Designing a minibinder for a Burkholderiales DUF3574 protein

The target is a DUF3574 domain-containing protein from Burkholderiales: MQLMSNVRRRRNKMPRYLLAIFAFAAITQSGCAIHGQARCPSGEQASTNELTYFGTAKPGGVVSPEEWASYLAKSVTPRFPAGLSVWPAAGQWQSAQGSIVKEASFVLSLVYTPSEANEVAIRALVSEYKLQFQQEAVLRVKSHVCVSL

The starting design is an 87-residue minibinder: MTLVLKITDEKFEEVEEDIREYIRKTKDKKLKKNLKFGIEEVPESDSFYDEDLGYPYYIFFIFDDKDDMENFKEFLESFEGVKIIEA

The predicted pose of the binder on its target:
Amino acid sequence: MQLMSNVRRRRNKMPRYLLAIFAFAAITQSGCAIHGQARCPSGEQASTNELTYFGTAKPGGVVSPEEWASYLAKSVTPRFPAGLSVWPAAGQWQSAQGSIVKEASFVLSLVYTPSEANEVAIRALVSEYKLQFQQEAVLRVKSHVCVSL
Amino acid sequence: MTLVLKITDEKFEEVEEDIREYIRKTKDKKLKKNLKFGIEEVPESDSFYDEDLGYPYYIFFIFDDKDDMENFKEFLESFEGVKIIEA
Repeated sequence: MQLMSNVRRRRNKMPRYLLAIFAFAAITQSGCAIHGQARCPSGEQASTNELTYFGTAKPGGVVSPEEWASYLAKSVTPRFPAGLSVWPAAGQWQSAQGSIVKEASFVLSLVYTPSEANEVAIRALVSEYKLQFQQEAVLRVKSHVCVSL
Repeated sequence: MTLVLKITDEKFEEVEEDIREYIRKTKDKKLKKNLKFGIEEVPESDSFYDEDLGYPYYIFFIFDDKDDMENFKEFLESFEGVKIIEA
């Protein structure tokens, strides 16, 4: 949703030289922010475990098993060929009107090394799903994990 | 095939307007009818990958044809304050 970004920037925009002054001060402390990296035992790699939940309801119908299989093959596998897991799920949530909405979904499980390239790849495959199947949101859940093979 | 444009906060409005104007004015009938794109803002509070703090806006352009993607990429390369990633 882009409407809030325009309002946010205009309302919250301070004089740029004031923001730049604070940004420079924050840069001098960047070394102190190195604390959030998970440490793993020897022989294990720090990785991200991502669960991405794809709803199947769309205007005029549902995402078919064939459409899902095609999406997986064309959008997900080429970006994460080393491995992925997928399973069907039953989703449920409360609508804005208070009713319980139920929807079949697919859960994509990926384990990957954190990087800009992997983050962009995941955002790209999510964007492709949203545009192809007219979805407003795809739930992403990330965990920091230690991995061995 | 997806081109990903990462944009600074300062340049986002100008870049978005220029992209929409380019699409409106283009005589490339295939591009005008077929280009699909989405826009996402990554919140400043999202600390996953510190690199995103400088480029909070993403535009994803989806192409079926590599030549169409390469041609559109040349247009995107004219912008300041962006990173272009083939994903």

The site centres on a helical stretch of the target from E116 to L131, where nonpolar V120, A124 and L131 lie among charged residues such as R123, E128 and K130. The starting binder meets it mostly with side chains from its strands. All structures and binding effects here come from computational prediction, not laboratory measurement. Each round mutates the incumbent, the best design so far, and is judged against it.

Round 1 swaps in V4I and Y49K, and the binder ends up weaker in the prediction. Binder V4, on the first strand, originally rests against target V120, while binder Y49, on the second, has no steady partner. The variant cannot be placed reliably, so neither the extra bulk nor the new charge can be singled out.

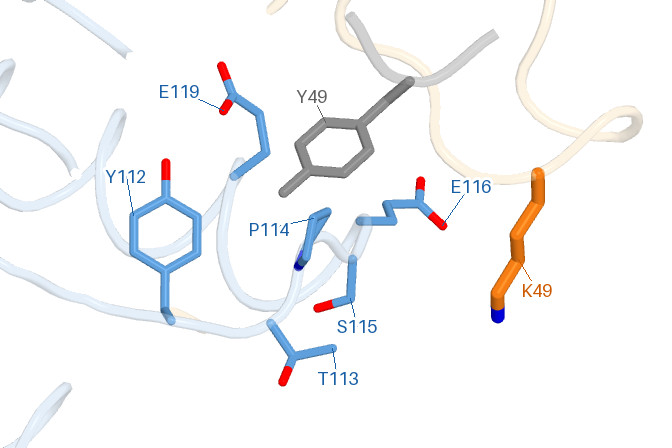
Y49K, overlaid on the earlier pose near target S115, E116 and E119, with the old side chain gray, the new one orange and target residues blue. Here and below, any dashes link polar atoms that lie close in one sampled model; some don't hold up in repeat predictions, and the text doesn't count them.

In round 2, T2Y seems to diminish predicted affinity sharply. Binder T2, on the first strand, sits against target A124 and hydrogen bonds to target E128. With tyrosine, no dependable pose emerges. A large ring probably cannot fit where threonine does, and it would hold its hydroxyl much farther out.

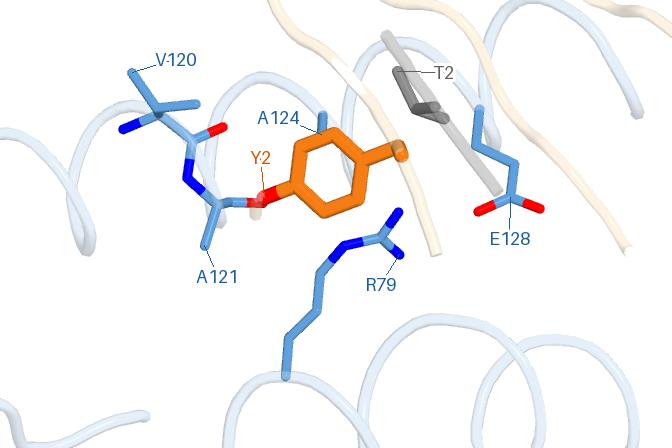
T2Y beside target A124 and E128.

Assuming the binder acquires F37Y and V42R in round 3, the complex is expected to be less stable. Binder F37, on the second helix, grazes target L131, and binder V42, in a loop, grazes target R123. An arginine there might repel R123, but the variant's placement is uncertain and either mutation could be responsible.

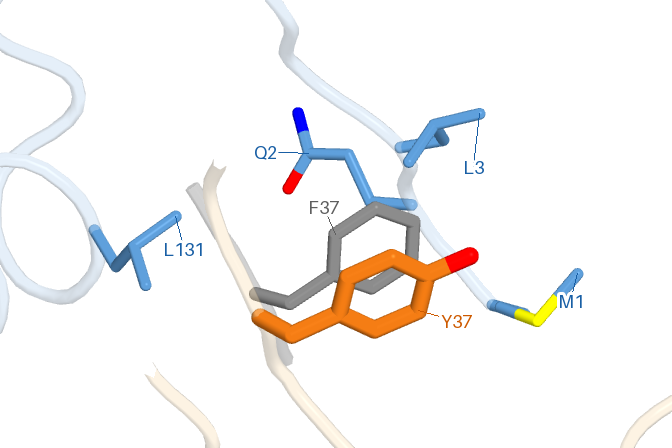
F37Y with target M1, Q2, L3 and L131.

Round 4 brings Y49L, and the predicted consequence for complex formation is little difference. Unlike the tyrosine, this second-strand leucine nestles against target S115 and E116. However, the binder shifts, losing its D46 salt bridge to target R123 and its F48 contact with target E119. Gains and losses may cancel, and the starting design stays.

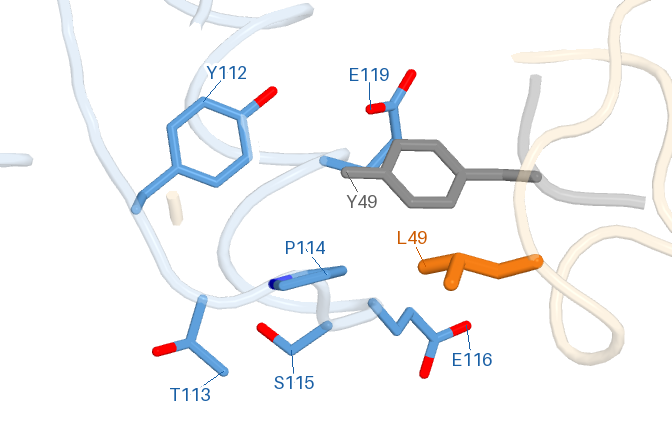
Y49L near target S115, E116 and E119.

Swap in E40R for round 5, and the binder is predicted to be far weaker. Binder E40, on the second helix, forms salt bridges with target R123 and K130. Arginine reverses the charge, and the complex has no clear arrangement. In this pose, attraction has plausibly turned into repulsion.

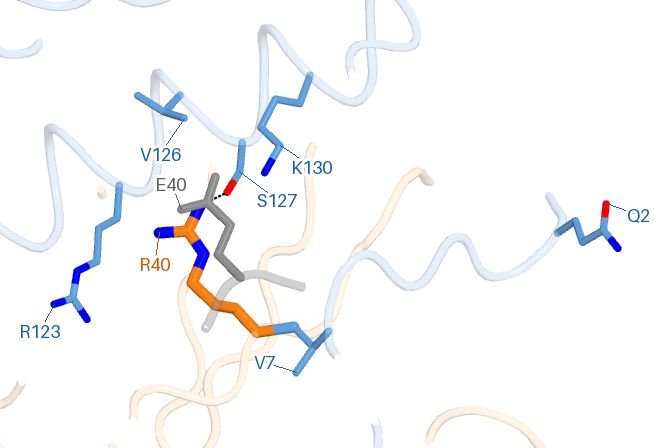
E40R with target R123, S127 and K130.

E51Q, in round 6, seems to leave predicted affinity about intact. This binder loop position has no lasting target contact with or without its charge. The pose moves and binder F48 parts from target E119, apparently at little cost. The mutation is not kept.

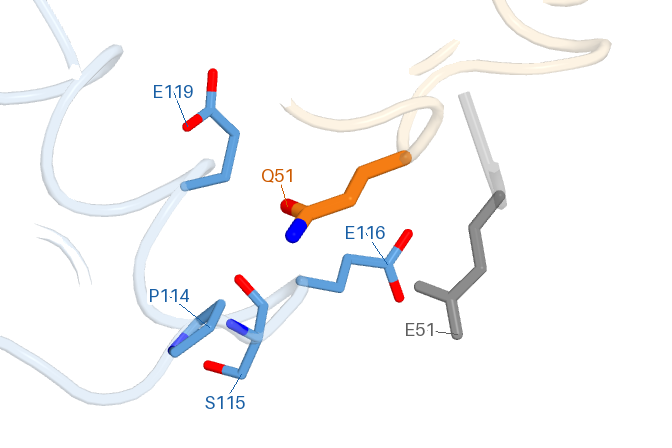
E51Q near target P114, S115, E116 and E119.

If the binder takes on E40K and F48D in round 7, the modelled complex becomes less stable. Lysine replaces the acid that pairs with target R123 and K130, and aspartate replaces a second-strand ring lying against target E119 and K142. No trustworthy pose results. The charge reversal echoes round 5, though this pair cannot assign blame.

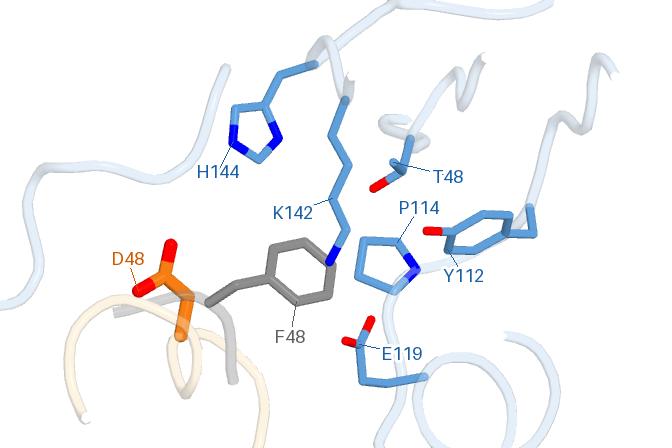
F48D, overlaid on the earlier pose near target E119 and K142.

Round 8 pairs D9N with Y58R, and the computed consequence is a large loss of binding. Binder D9, on the first helix, has no regular contact, whereas binder Y58, on the third strand, leans on target R123. Setting arginine against arginine is a likely problem, but the variant's pose is unresolved and D9N is not tested alone.

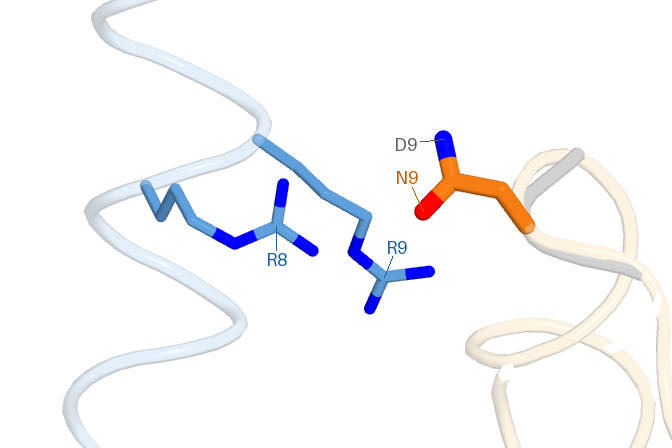
D9N, overlaid on the earlier pose near target R8 and R9.

Round 9 swaps in F48D and F60I, and the binder ends up stronger in the prediction. As the pose shifts, binder D48 forms a salt bridge with target K142, which the old ring only lay against. On the third strand, binder I60 keeps phenylalanine's contacts with target R123 and S127 but gives up A124. Charge pairing and a slimmer side chain could each help, and both mutations enter the new incumbent.

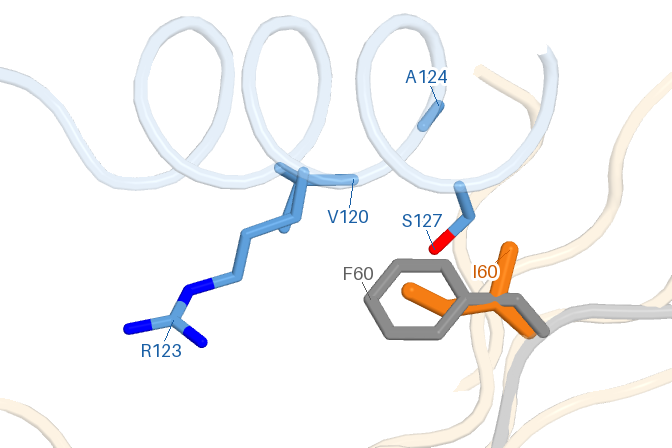
F60I facing target V120, R123, A124 and S127.

In round 10, P56F seems to enhance predicted affinity greatly. Neither residue at this third-strand position steadily touches the target, but the binder repositions and its Y58 now reaches target V120. Proline lacks a backbone amide hydrogen and often distorts strands, so replacing it may let the sheet sit better, although the contacts alone cannot establish that. P56F is carried forward.

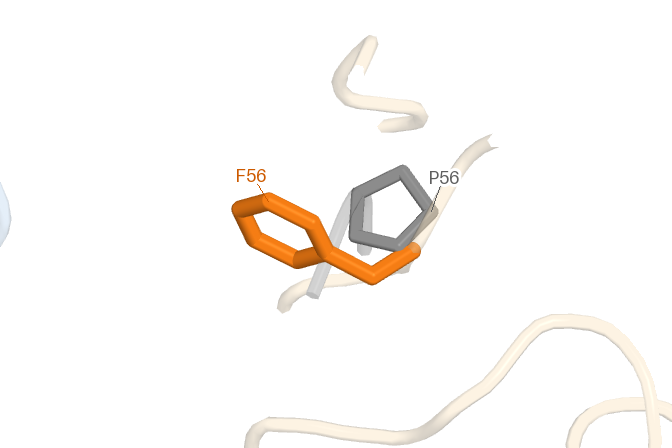
P56F, with no target residue close enough to be drawn.

Assuming the binder acquires I60F in round 11, the complex is expected to be far less stable. The incumbent's I60 rests on target R123, and the restored phenylalanine touches target R123 and A124 in a shifted pose. Touching more need not mean fitting better: the ring may hold the sheet awkwardly against the helix. This single reversal shows that isoleucine is favored here in the current design.

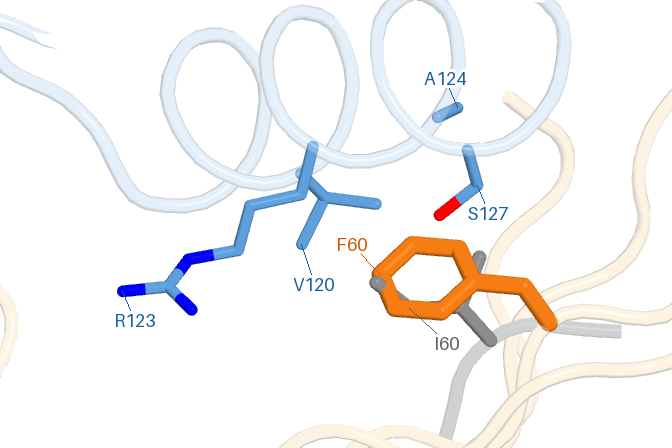
I60F with target V120, R123, A124 and S127.

Round 12 combines E41D with I60F, and the predicted consequence is a loss of binding. Binder F60 again meets target R123 and A124 as the pose moves. On the binder's second helix, the shortened acid trades a glancing contact with target R9 for one with target R123. The drop is milder than in round 11, so E41D may compensate in part, but the incumbent stays.

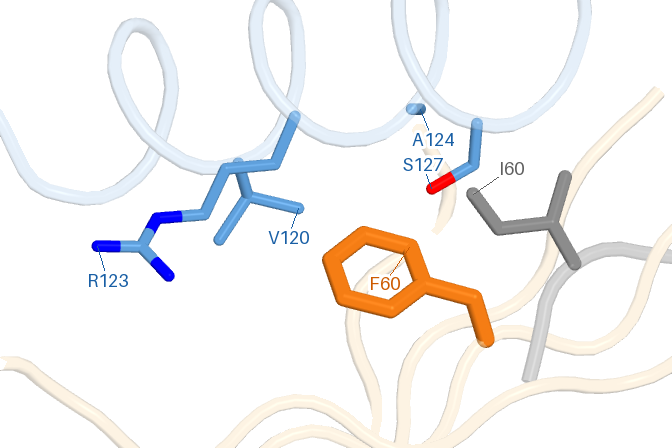
I60F in the paired variant, near target R123, A124 and S127.

Swap in K33Y and Y55R for round 13, and the modelled binder is much weaker. Binder position 33, on the second helix, makes no consistent contact either way. Binder Y55, on the third strand, lies against target R11, and arginine loses that contact as the pose shifts. A positive charge may be unwelcome beside this arginine-rich target loop, though K33Y could also contribute.

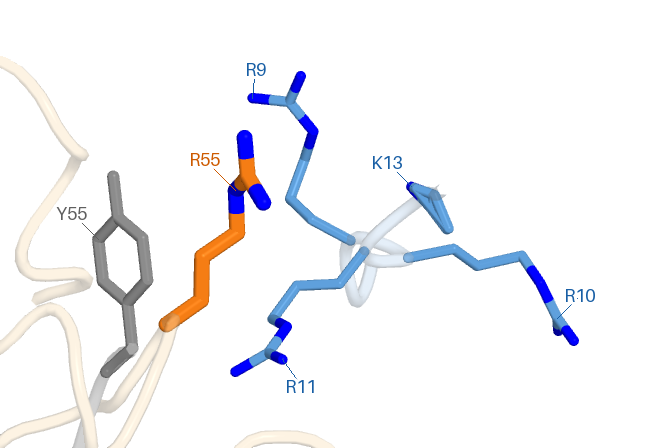
Y55R near target R9, R10, R11 and K13.

G38A and E40K, in round 14, seem to enhance predicted affinity greatly. Both sit on the binder's second helix. Position 38 has no steady contact before or after, and K40 gives up E40's salt bridge to target R123 without finding a partner. Instead the binder resettles, bringing its N34 against target L131 and its F37 against target K130, while its T2 exchanges a hydrogen bond to target E128 for packing.

Alanine may steady the helix better than glycine. A positive residue at binder position 40 accompanies predicted losses in rounds 5 and 7, so its effect probably depends on the surrounding mutations and pose, or G38A outweighs it. Neither mutation can be credited alone, and both join the incumbent.

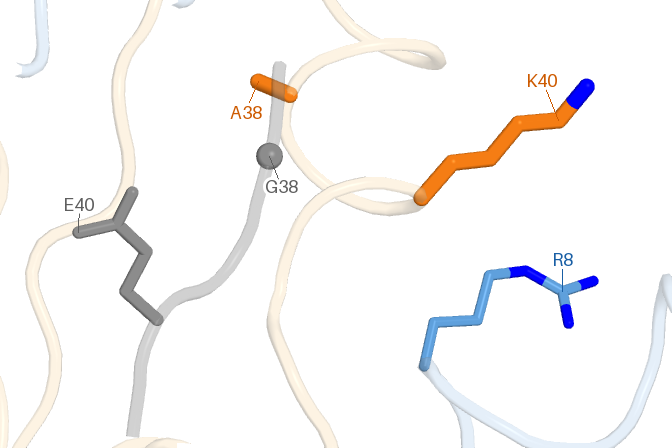
E40K and G38A near target R8, with the old binder overlaid on the new pose.

If the binder takes on Y57A and Y58D in round 15, the computed complex becomes less stable. On the third strand, position 57 has no steady target contact in either form, but Y58 hydrogen bonds to target E116 and spreads across E116, V120 and R123. Aspartate keeps only R123, adding a salt bridge, and the shifted pose puts binder D50 near the like-charged target E116. The new bridge apparently cannot repay the lost coverage, though removing Y57 may also matter.

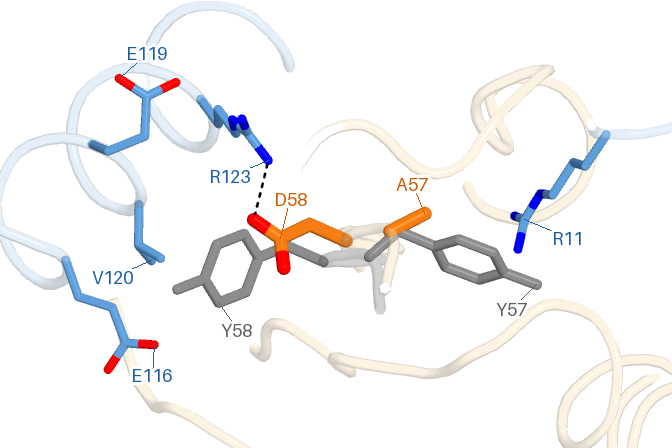
Y58D and Y57A with target E116, V120 and R123.

Round 16 brings P43Y and E80A, and the predicted consequence is essentially no difference. Both are binder loop positions without a persistent target partner, before or after. The pose moves, but neither the added ring nor the removed charge seems to matter much, and the incumbent remains.

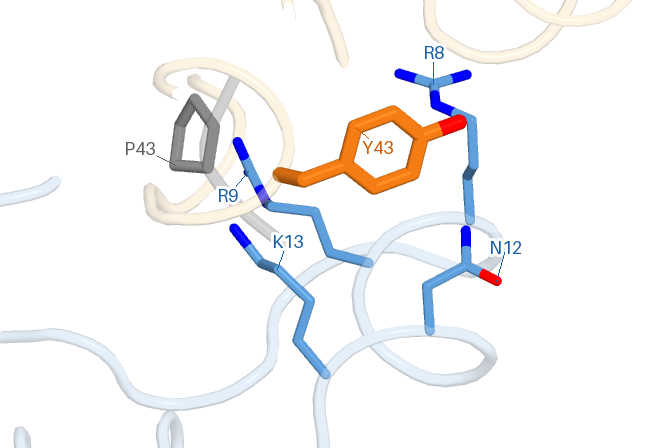
P43Y near target R8, R9, N12 and K13, with the old binder overlaid on the new pose.

Round 17 swaps in Y58L and I85T, and the binder ends up far weaker in the prediction. Binder Y58 and I85, the latter on the fourth strand, both cover target E116 and V120. Leucine cannot make tyrosine's hydrogen bond, and threonine offers less nonpolar surface than isoleucine. Together they probably undermine the same patch, although no reliable pose is available to show it.

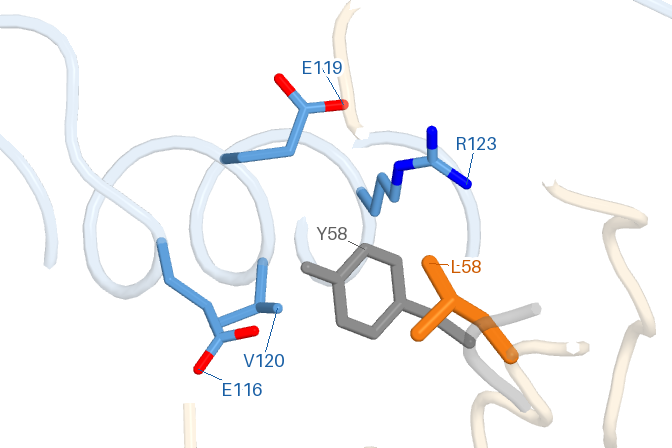
Y58L, overlaid on the earlier pose near target E116, V120 and R123.

In round 18, E13L and Y55F seem to leave predicted affinity roughly intact. Binder position 13, on the first helix, does not engage the target either way. Binder Y55 has no steady contact in the current pose, and phenylalanine only brushes target K13. The hydroxyl looks dispensable here, but neither mutation is adopted.

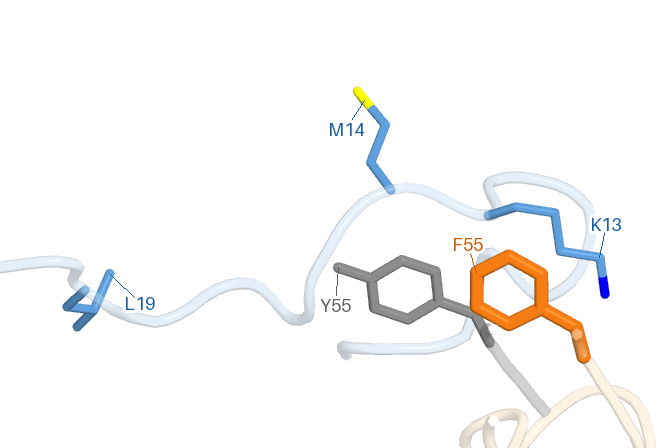
Y55F near target K13, M14 and L19.

The best design overall comes from round 14, carries G38A, E40K, F48D, P56F and F60I, and is predicted to bind far better than the start, with a confidently modelled interface: MTLVLKITDEKFEEVEEDIREYIRKTKDKKLKKNLKFAIKEVPESDSDYDEDLGYFYYIIFIFDDKDDMENFKEFLESFEGVKIIEA

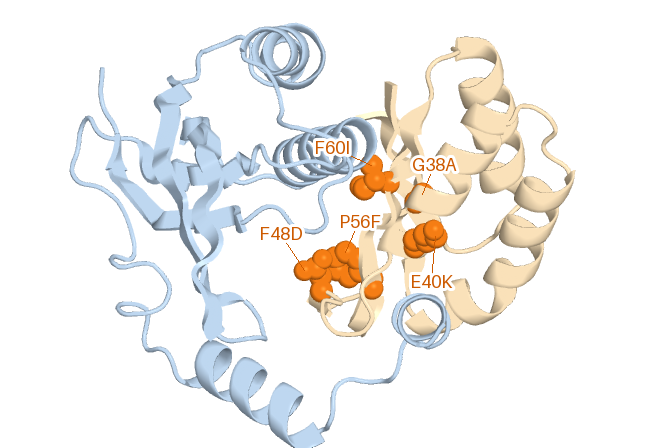
The whole final complex, with the target pale blue, the binder pale orange and side chains that differ from the start as orange spheres.

The predictions favor a binder whose strands cover the target helix with side chains of fitting size. Tyrosine at binder position 58 spans target E116, V120 and R123, while the binder's nonpolar V4, I85 and A87 gather around V120, and the A87 backbone hydrogen bonds to target R79. A small threonine at position 2 and isoleucines at 60 and 62 continue the coverage across target A124, S127, E128 and L131. Binder N34 and F37 close over the L131 end.

Around this core, the favored design pairs opposite charges: binder K6 and K83 with target E116, binder D48 now with target R123, and binder E41 with target K130. The predictions also prefer phenylalanine to proline at binder position 56, and favor A38 together with K40, although none of these is seen to grip the target. They argue against bulky rings at positions 2 and 60 and, on the evidence of paired mutations, against replacing Y58 or putting arginine at 55. Charge at position 40 is best judged in context, since reversing it fares poorly in the starting design yet is part of a large predicted gain later.